# Fitting a nanobody to a DUF4440 domain-containing protein

This site on a DUF4440 domain-containing protein mixes nonpolar helical surface with charges of both signs and exposed loop backbone. A binder must cover the greasy patches without stranding polar groups away from water.

Target: MTHADDDVNEAIAGELALLDPAVRASRARFEPLLDSEFVEVGSSGRRYTYEDMVAWLPDHEGGSPDNSPDGGPRYEPSSIEGVVLAPGLVHLTYETDFDGRRARRSSLWRRRSEETGWRMYYHQGTPVPSGAE

Starting nanobody: QVQLVESGGGSVQAGGSLRLSCAASGVTSSIIEIGWFRQAPGKQREFVAAIWSFSAPGYYADSVKGRFTITRDNAKNTMYLQMDSLKPEDTAVYYCNARTVNKNYRLYDYWGQGTQVTVSS

Co-folded model of the target and the binder:
Amino acid sequence: MTHADDDVNEAIAGELALLDPAVRASRARFEPLLDSEFVEVGSSGRRYTYEDMVAWLPDHEGGSPDNSPDGGPRYEPSSIEGVVLAPGLVHLTYETDFDGRRARRSSLWRRRSEETGWRMYYHQGTPVPSGAE
Amino acid sequence: QVQLVESGGGSVQAGGSLRLSCAASGVTSSIIEIGWFRQAPGKQREFVAAIWSFSAPGYYADSVKGRFTITRDNAKNTMYLQMDSLKPEDTAVYYCNARTVNKNYRLYDYWGQGTQVTVSS
């Protein structure tokens, strides 16, 4: 396995973890996956920073803090592709289906050091309207 | 099938230490997270500590941060939890958990049988 393949696989693993409701419900688990300069643009066009996500996600915890499934819907990712754009920088593109709602997604993963590891630097999902395109 | 075997549980007095091990076998998919959860009688299972598959540092629940250290030996598919400065409230069954991903990007959780940790005052 080449170093570039390892980097893409590490970014994919982190992306899949952040799609998991159990991880998103636990600050201790999701916060280390976010870069300190993280930015996300939501479907409404609203911009969320690292600080916004850390404050917002725990407020929406309603389920179990462990890995047990709670019966809520899960993101179903597909067509994941990754490219190493530069040392320590991976671009992922993919599509999700979340309870019948489709979105095309783009993420940048950044490794600032071996000790911090890979962290999500940027994420944007664009909804795919029903019957469109 | 992925099998997880915990060891190292037991009884200690408050302030003492224990080291838990979790050995994984039967792995045919990538492990993306391996960690520990615990369940005290009458309580829900709660997250303790984990390591993601990439080289990020271990992550900890606030209640154990600074006292517990998780490490991973990838060559042996084994994870360790060093538990120092143990308190009676750490008494629980500790479960190893491994999360894998298959070729279709589906996540699967595997659980060990659990190992009892008892901390007496």

Numbering runs sequentially along each chain, not by an antibody scheme. Every structure and outcome here is a computed prediction, not a laboratory measurement. Each step edits the incumbent, the best design so far.

## Step 1: Y to V at position 105

Problem: Y105, in the binder's CDR3 loop, rests against target L16 and I80. Is the valine variant predicted to bind more tightly?

Solution: No, predicted binding is weaker, and the starting design stays. Valine keeps both partners, but binder F37 and N97 lose contact with target N67, and F37 also with D66. The smaller side chain may fill the patch less well.

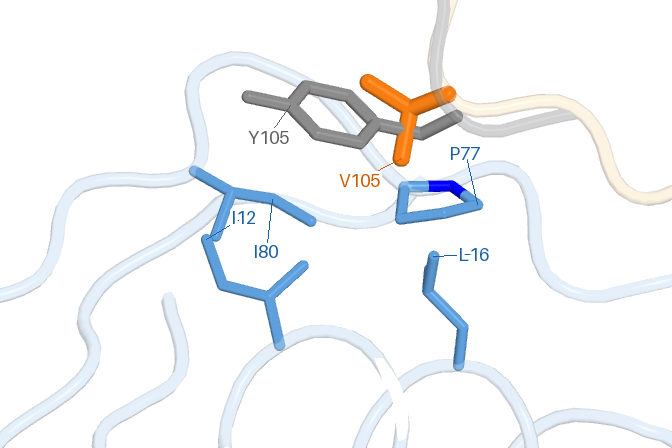
Y to V at position 105 near target I12, L16 and I80, with the old side chain gray, the new orange and target residues blue. Throughout, dashed lines are the polar contacts of just the one model drawn; the description keeps to bonds found in a majority of the models.

## Step 2: W to Y at position 52, A to R at 56, R to L at 99, D to N at 109

Problem: In CDR2, W52 touches target A17, V23 and L33, while A56 grazes target residues 115 to 117. In CDR3, R99 pairs with target D20 but sits near the like-charged R29; both R99 and D109 touch target N67. Should this variant outperform the incumbent?

Solution: Yes, it is predicted to, and all four edits carry forward. Y52 hydrogen-bonds to the backbone of target R29 and keeps L33. R56 lies against target E114 and E115, bonding backbone to backbone with E115. L99 makes little contact, and N109 meets target P65. New hydrogen bonds and reduced repulsion may help, but no edit can be credited alone.

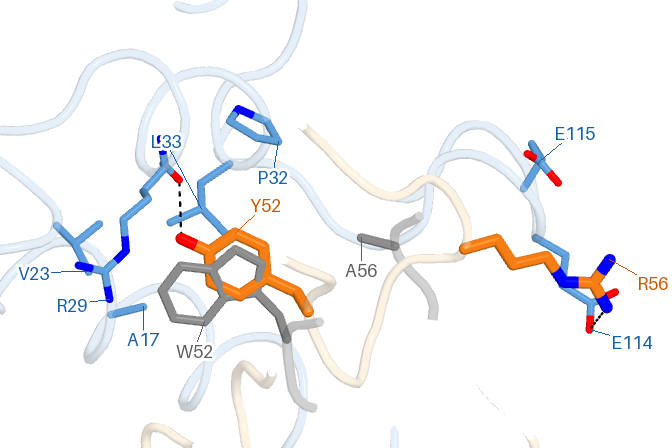
W to Y at position 52 and A to R at 56, near target R29, L33, E114 and E115.

## Step 3: S to R at position 55

Problem: S55 in CDR2 hydrogen-bonds to the backbone of target T116. Should we expect arginine to boost binding?

Solution: No, expect a decline. The bond survives, but the new positive charge lies near target R119 and probably repels it.

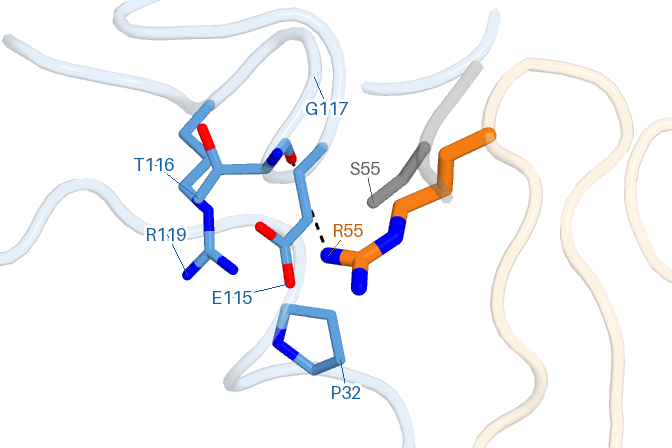
S to R at position 55, near target T116 and R119.

## Step 4: Y to R at position 52

Problem: Binder Y52 engages target L33 and the R29 backbone. Should the arginine variant bind worse?

Solution: Yes, far worse in the prediction. The binder shifts, and arginine touches target A13 and bonds to the backbones of E10 and W118. A charge may be poorly suited to this largely nonpolar spot.

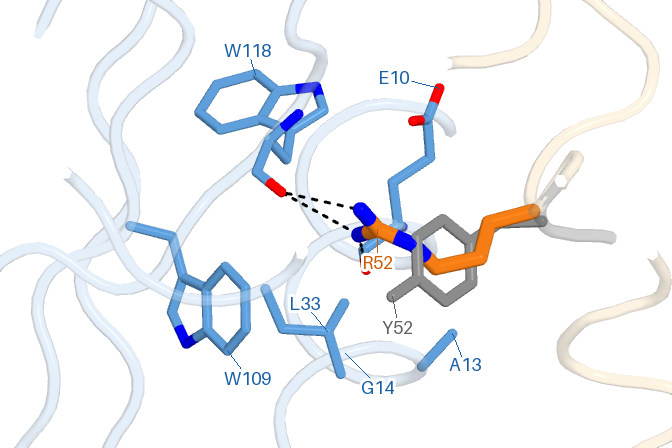
Y to R at position 52, near target E10, A13 and W118, with the old binder overlaid on the new pose.

## Step 5: Y to T at position 52, L to R at 99, R to H at 106, N to Y at 109

Problem: Y52 contacts target R29 and L33, L99 skims target V23 and R29, R106 in CDR3 pairs with target E76, and N109 touches target P65. Is the variant a stronger binder or a weaker one?

Solution: A much weaker one, as modelled. R99 and Y109 both engage target D20, but R99 again approaches target R29, T52 has no stable partner, and H106 lacks the salt bridge. The blame cannot be divided among them.

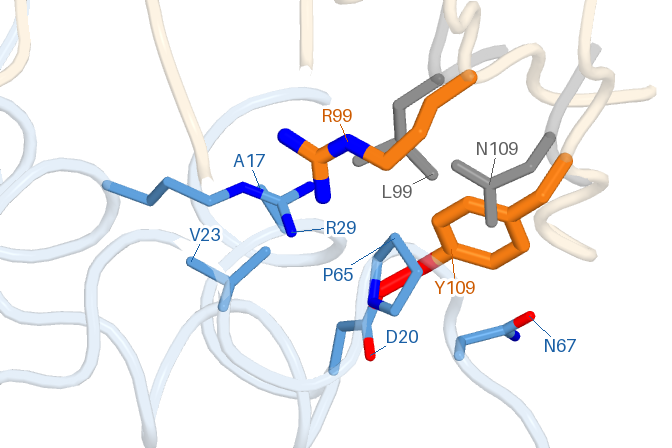
L to R at position 99 and N to Y at 109, near target D20, R29 and N67.

## Step 6: E to D at position 33

Problem: E33 in CDR1 forms a salt bridge with target R29. Does the aspartate variant bind more tightly?

Solution: No, predicted binding is far weaker. The bridge remains, so the contacts do not explain the drop. Aspartate is one carbon shorter, which might strain the pairing.

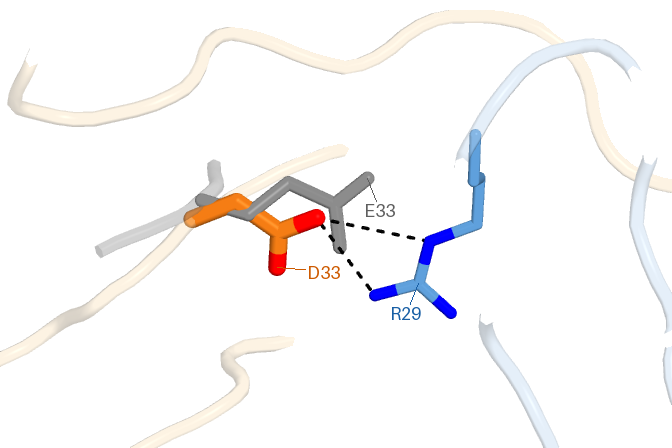
E to D at position 33, beside target R29.

## Step 7: Y to H at position 52

Problem: Binder Y52 leans on target L33 and bonds to the R29 backbone. Does histidine outperform it?

Solution: No, it is predicted to underperform. Histidine keeps the L33 contact but loses the hydrogen bond, probably for lack of reach.

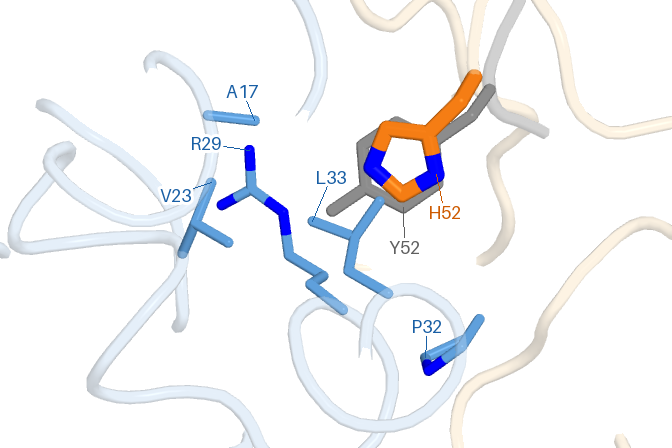
Y to H at position 52, near target R29 and L33.

## Step 8: I to L at position 32, Y to F at 52, R to Q at 56, Y to L at 105

Problem: I32 in CDR1 touches target A13 and A17, and Y52 target R29 and L33. R56 meets target E114 and E115, while Y105 covers target I12, L16 and I80. Is a boost likely?

Solution: No, expect a decline. L32 and F52 retain nonpolar contacts, Q56 moves to target G117 and W118, and L105 to target P77 and S78. F52 lacks tyrosine's hydroxyl and its hydrogen bond, one possible cause among several.

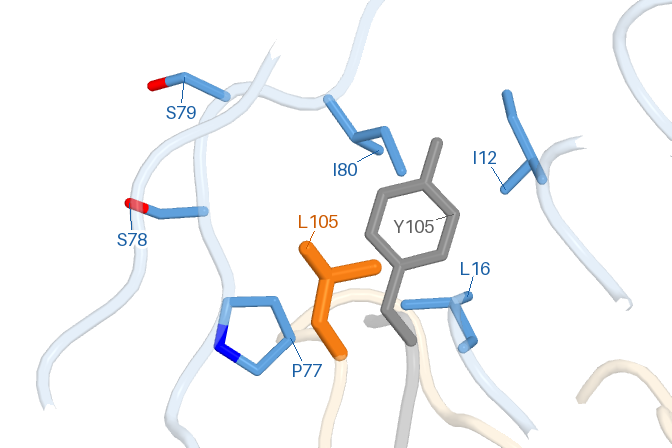
Y to L at position 105, near target L16, P77, S78 and I80.

## Step 9: F to V at position 54

Problem: F54 in CDR2 spans target E10, A13, G14 and L33. Should the valine variant bind worse?

Solution: Yes, it is predicted to. Valine gains a backbone hydrogen bond with target W118 but loses A13 and L33, suggesting that the ring's broad coverage matters.

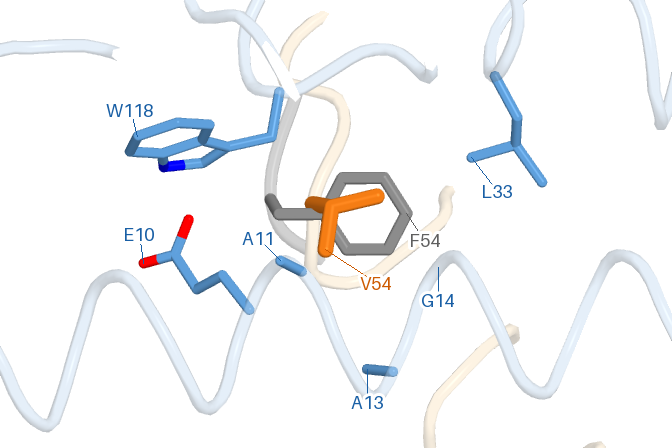
F to V at position 54, near target A13, G14, L33 and W118.

## Step 10: F to P at position 54

Problem: The same binder ring lies over target A13 and G14, small residues that leave room on their helix. Does proline make a stronger binder or a weaker one?

Solution: A far weaker one, by prediction. Proline holds no lasting contact, although binder S53 and R56 gain hydrogen bonds. Beyond removing the aromatic surface, it may distort the loop.

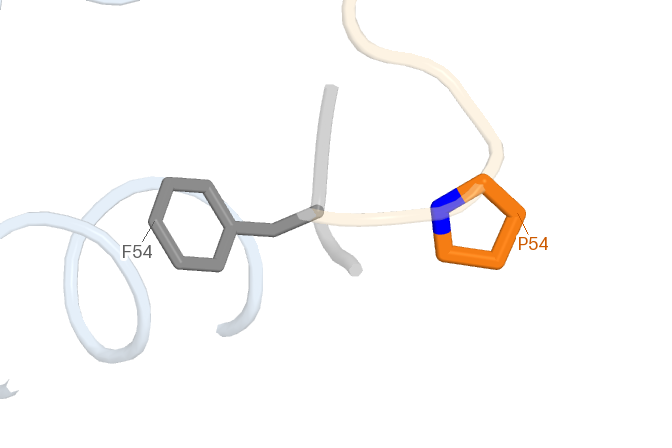
F to P at position 54, with the old binder overlaid on the new pose and no target residue close enough to draw.

## Step 11: E to H at position 33

Problem: Binder E33 offsets the charge of target R29. Does the histidine variant bind more tightly?

Solution: No, computed binding is weaker. Histidine touches R29 without a salt bridge, a likely cost, and binder F37 and N109 lose target P65.

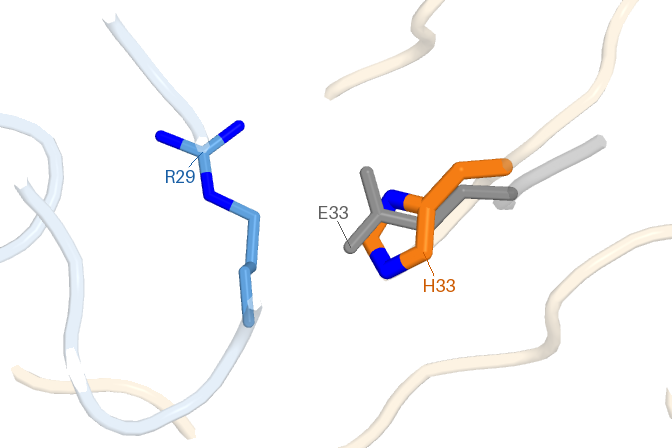
E to H at position 33, beside target R29.

## Step 12: R to H at position 56

Problem: Binder R56 lies along target E114 and E115, with a backbone bond to the latter. Does histidine outperform it?

Solution: No, it underperforms in the model. Histidine only brushes the glutamates, and the bond disappears. A long, positive side chain probably suits this acidic loop better.

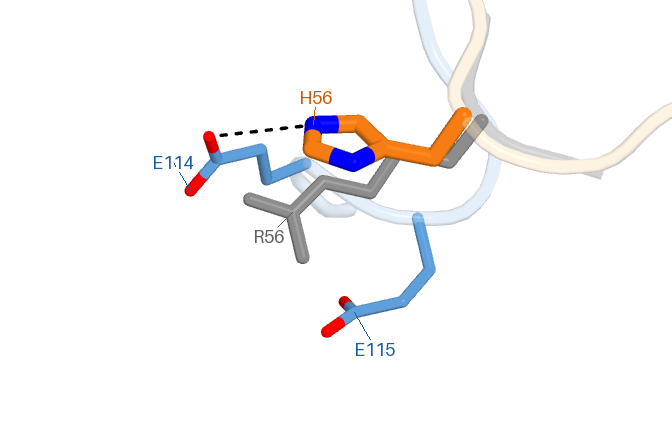
R to H at position 56, near target E114 and E115.

## Step 13: Y to L at position 52, F to R at 54, L to M at 107, N to E at 109

Problem: Binder Y52 and F54 share target L33 among their contacts. L107 in CDR3 touches target L16 and D20, and N109 target P65. Should we expect a boost?

Solution: No, expect a decline. L52 makes only glancing contacts and R54 none that persist. M107 touches target L16 and L19, while E109 nears the like-charged target D20. Lost aromatic packing and repulsion could both contribute.

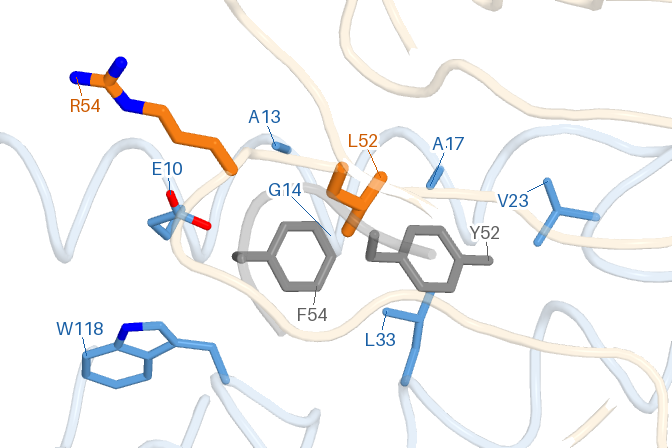
Y to L at position 52 and F to R at 54, near target A13, G14, A17 and L33.

## Step 14: N to L at position 109

Problem: Binder N109 sits against target P65. Should the leucine variant bind worse?

Solution: Yes, predicted binding is far worse. Leucine finds no stable partner, binder I32 loses target A17, and framework F47 loses target R29. The effect seems to spread, though the contacts do not show why.

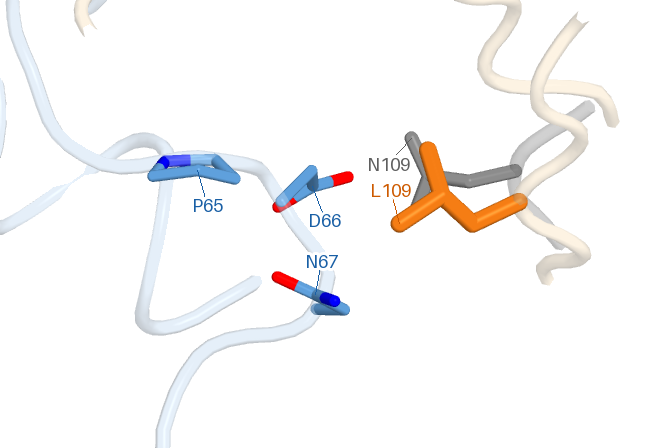
N to L at position 109, near target P65, D66 and N67.

## Step 15: P to E at position 57

Problem: P57 in CDR2 touches target E115. Does glutamate make a stronger binder than the incumbent from step 2, or a weaker one?

Solution: A stronger one, as predicted by the model, and it becomes the incumbent. E57 forms a salt bridge with target R119 and a backbone hydrogen bond with E115, whose backbone binder S55 now also engages. Glutamate supplies a negative charge and a backbone NH that proline lacks, and either may help.

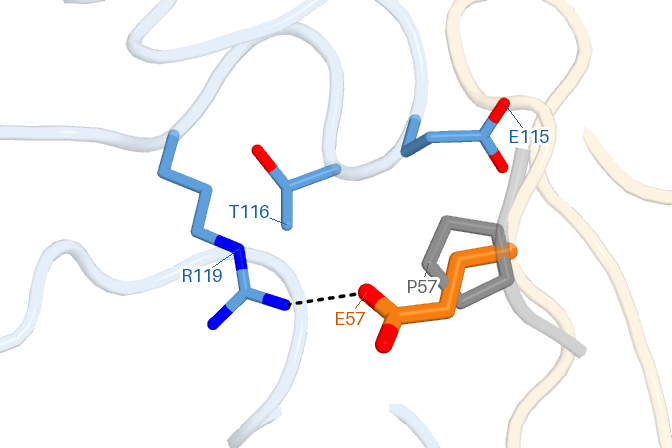
P to E at position 57, near target E115, T116 and R119.

## Step 16: I to F at position 32, S to E at 55, Y to G at 59, R to H at 106

Problem: I32 touches target A13 and A17, and S55 bonds to the backbone of target E115 and T116. Y59 in CDR2 covers target A28, R29 and P32, while R106 now only grazes target E76. Does this variant bind more tightly?

Solution: No, modelled binding is weaker, so the incumbent stays. The binder shifts: F32 adds target G14 and L33, while F54 loses target E10, A13 and G14. E55 gives up the backbone bonds, and G59 and H106 make little contact. F32 may displace F54, but its effect is not isolated.

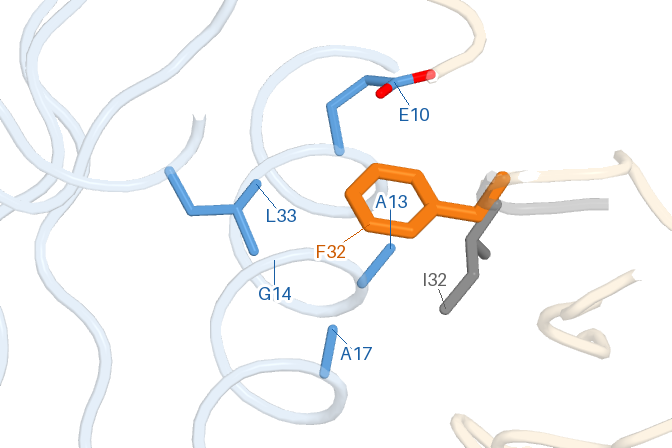
I to F at position 32, near target A13, G14, A17 and L33.

## Step 17: R to K at position 106

Problem: Binder R106 hardly reaches target E76. Does lysine outperform it?

Solution: No, they are predicted to perform alike, and arginine stays. Lysine forms a salt bridge with E76, perhaps too exposed to water to add much.

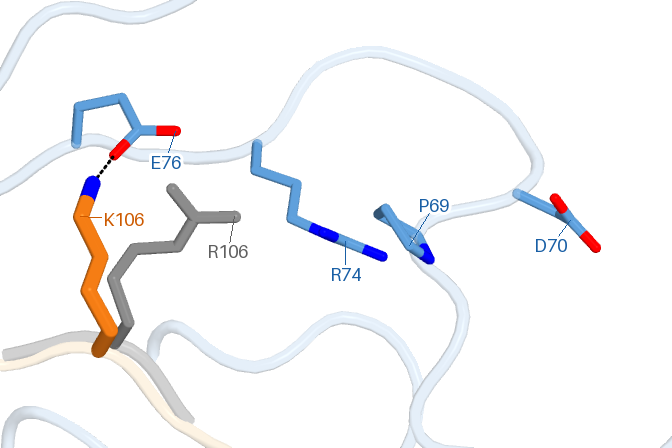
R to K at position 106, near target R74 and E76.

## What this target wants from a binder

The best design comes from step 15 and is predicted to bind far better than the start, with a confidently modelled interface. Its new residues are Y52, R56, E57, L99 and N109.

Final nanobody: QVQLVESGGGSVQAGGSLRLSCAASGVTSSIIEIGWFRQAPGKQREFVAAIYSFSREGYYADSVKGRFTITRDNAKNTMYLQMDSLKPEDTAVYYCNALTVNKNYRLYNYWGQGTQVTVSS

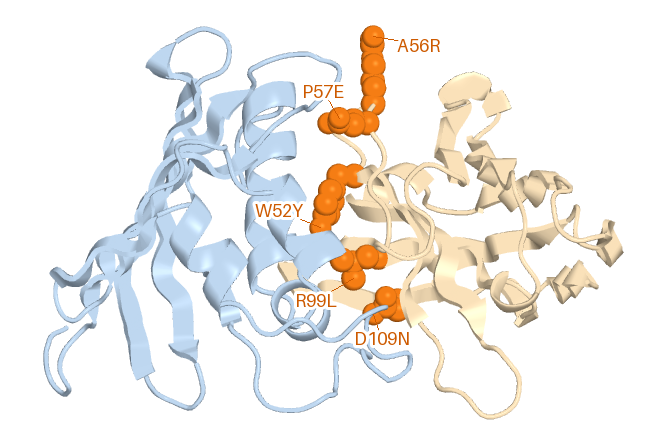
The final complex, with the target pale blue, the binder pale orange and side chains that differ from the start as orange spheres.

The predictions favor an interface centered on CDR2. Tyrosine at 52 combines packing with a hydrogen bond to target backbone, and phenylalanine at 54 covers nonpolar helix surface. Small, polar S55, positive R56 and negative E57 complement the target stretch from E114 to R119.

Elsewhere, they favor glutamate at 33 opposite target R29, and asparagine over leucine at 109, although N109 is not among the final contacts. Binder I32, F47, Y59, Y105 and L107 supply the surrounding packing.

They disfavor shrinking the rings at 52, 54 or 105, shortening or neutralizing E33, and placing arginine at 52 or 55. An extra salt bridge or hydrogen bond does not by itself ensure better predicted binding.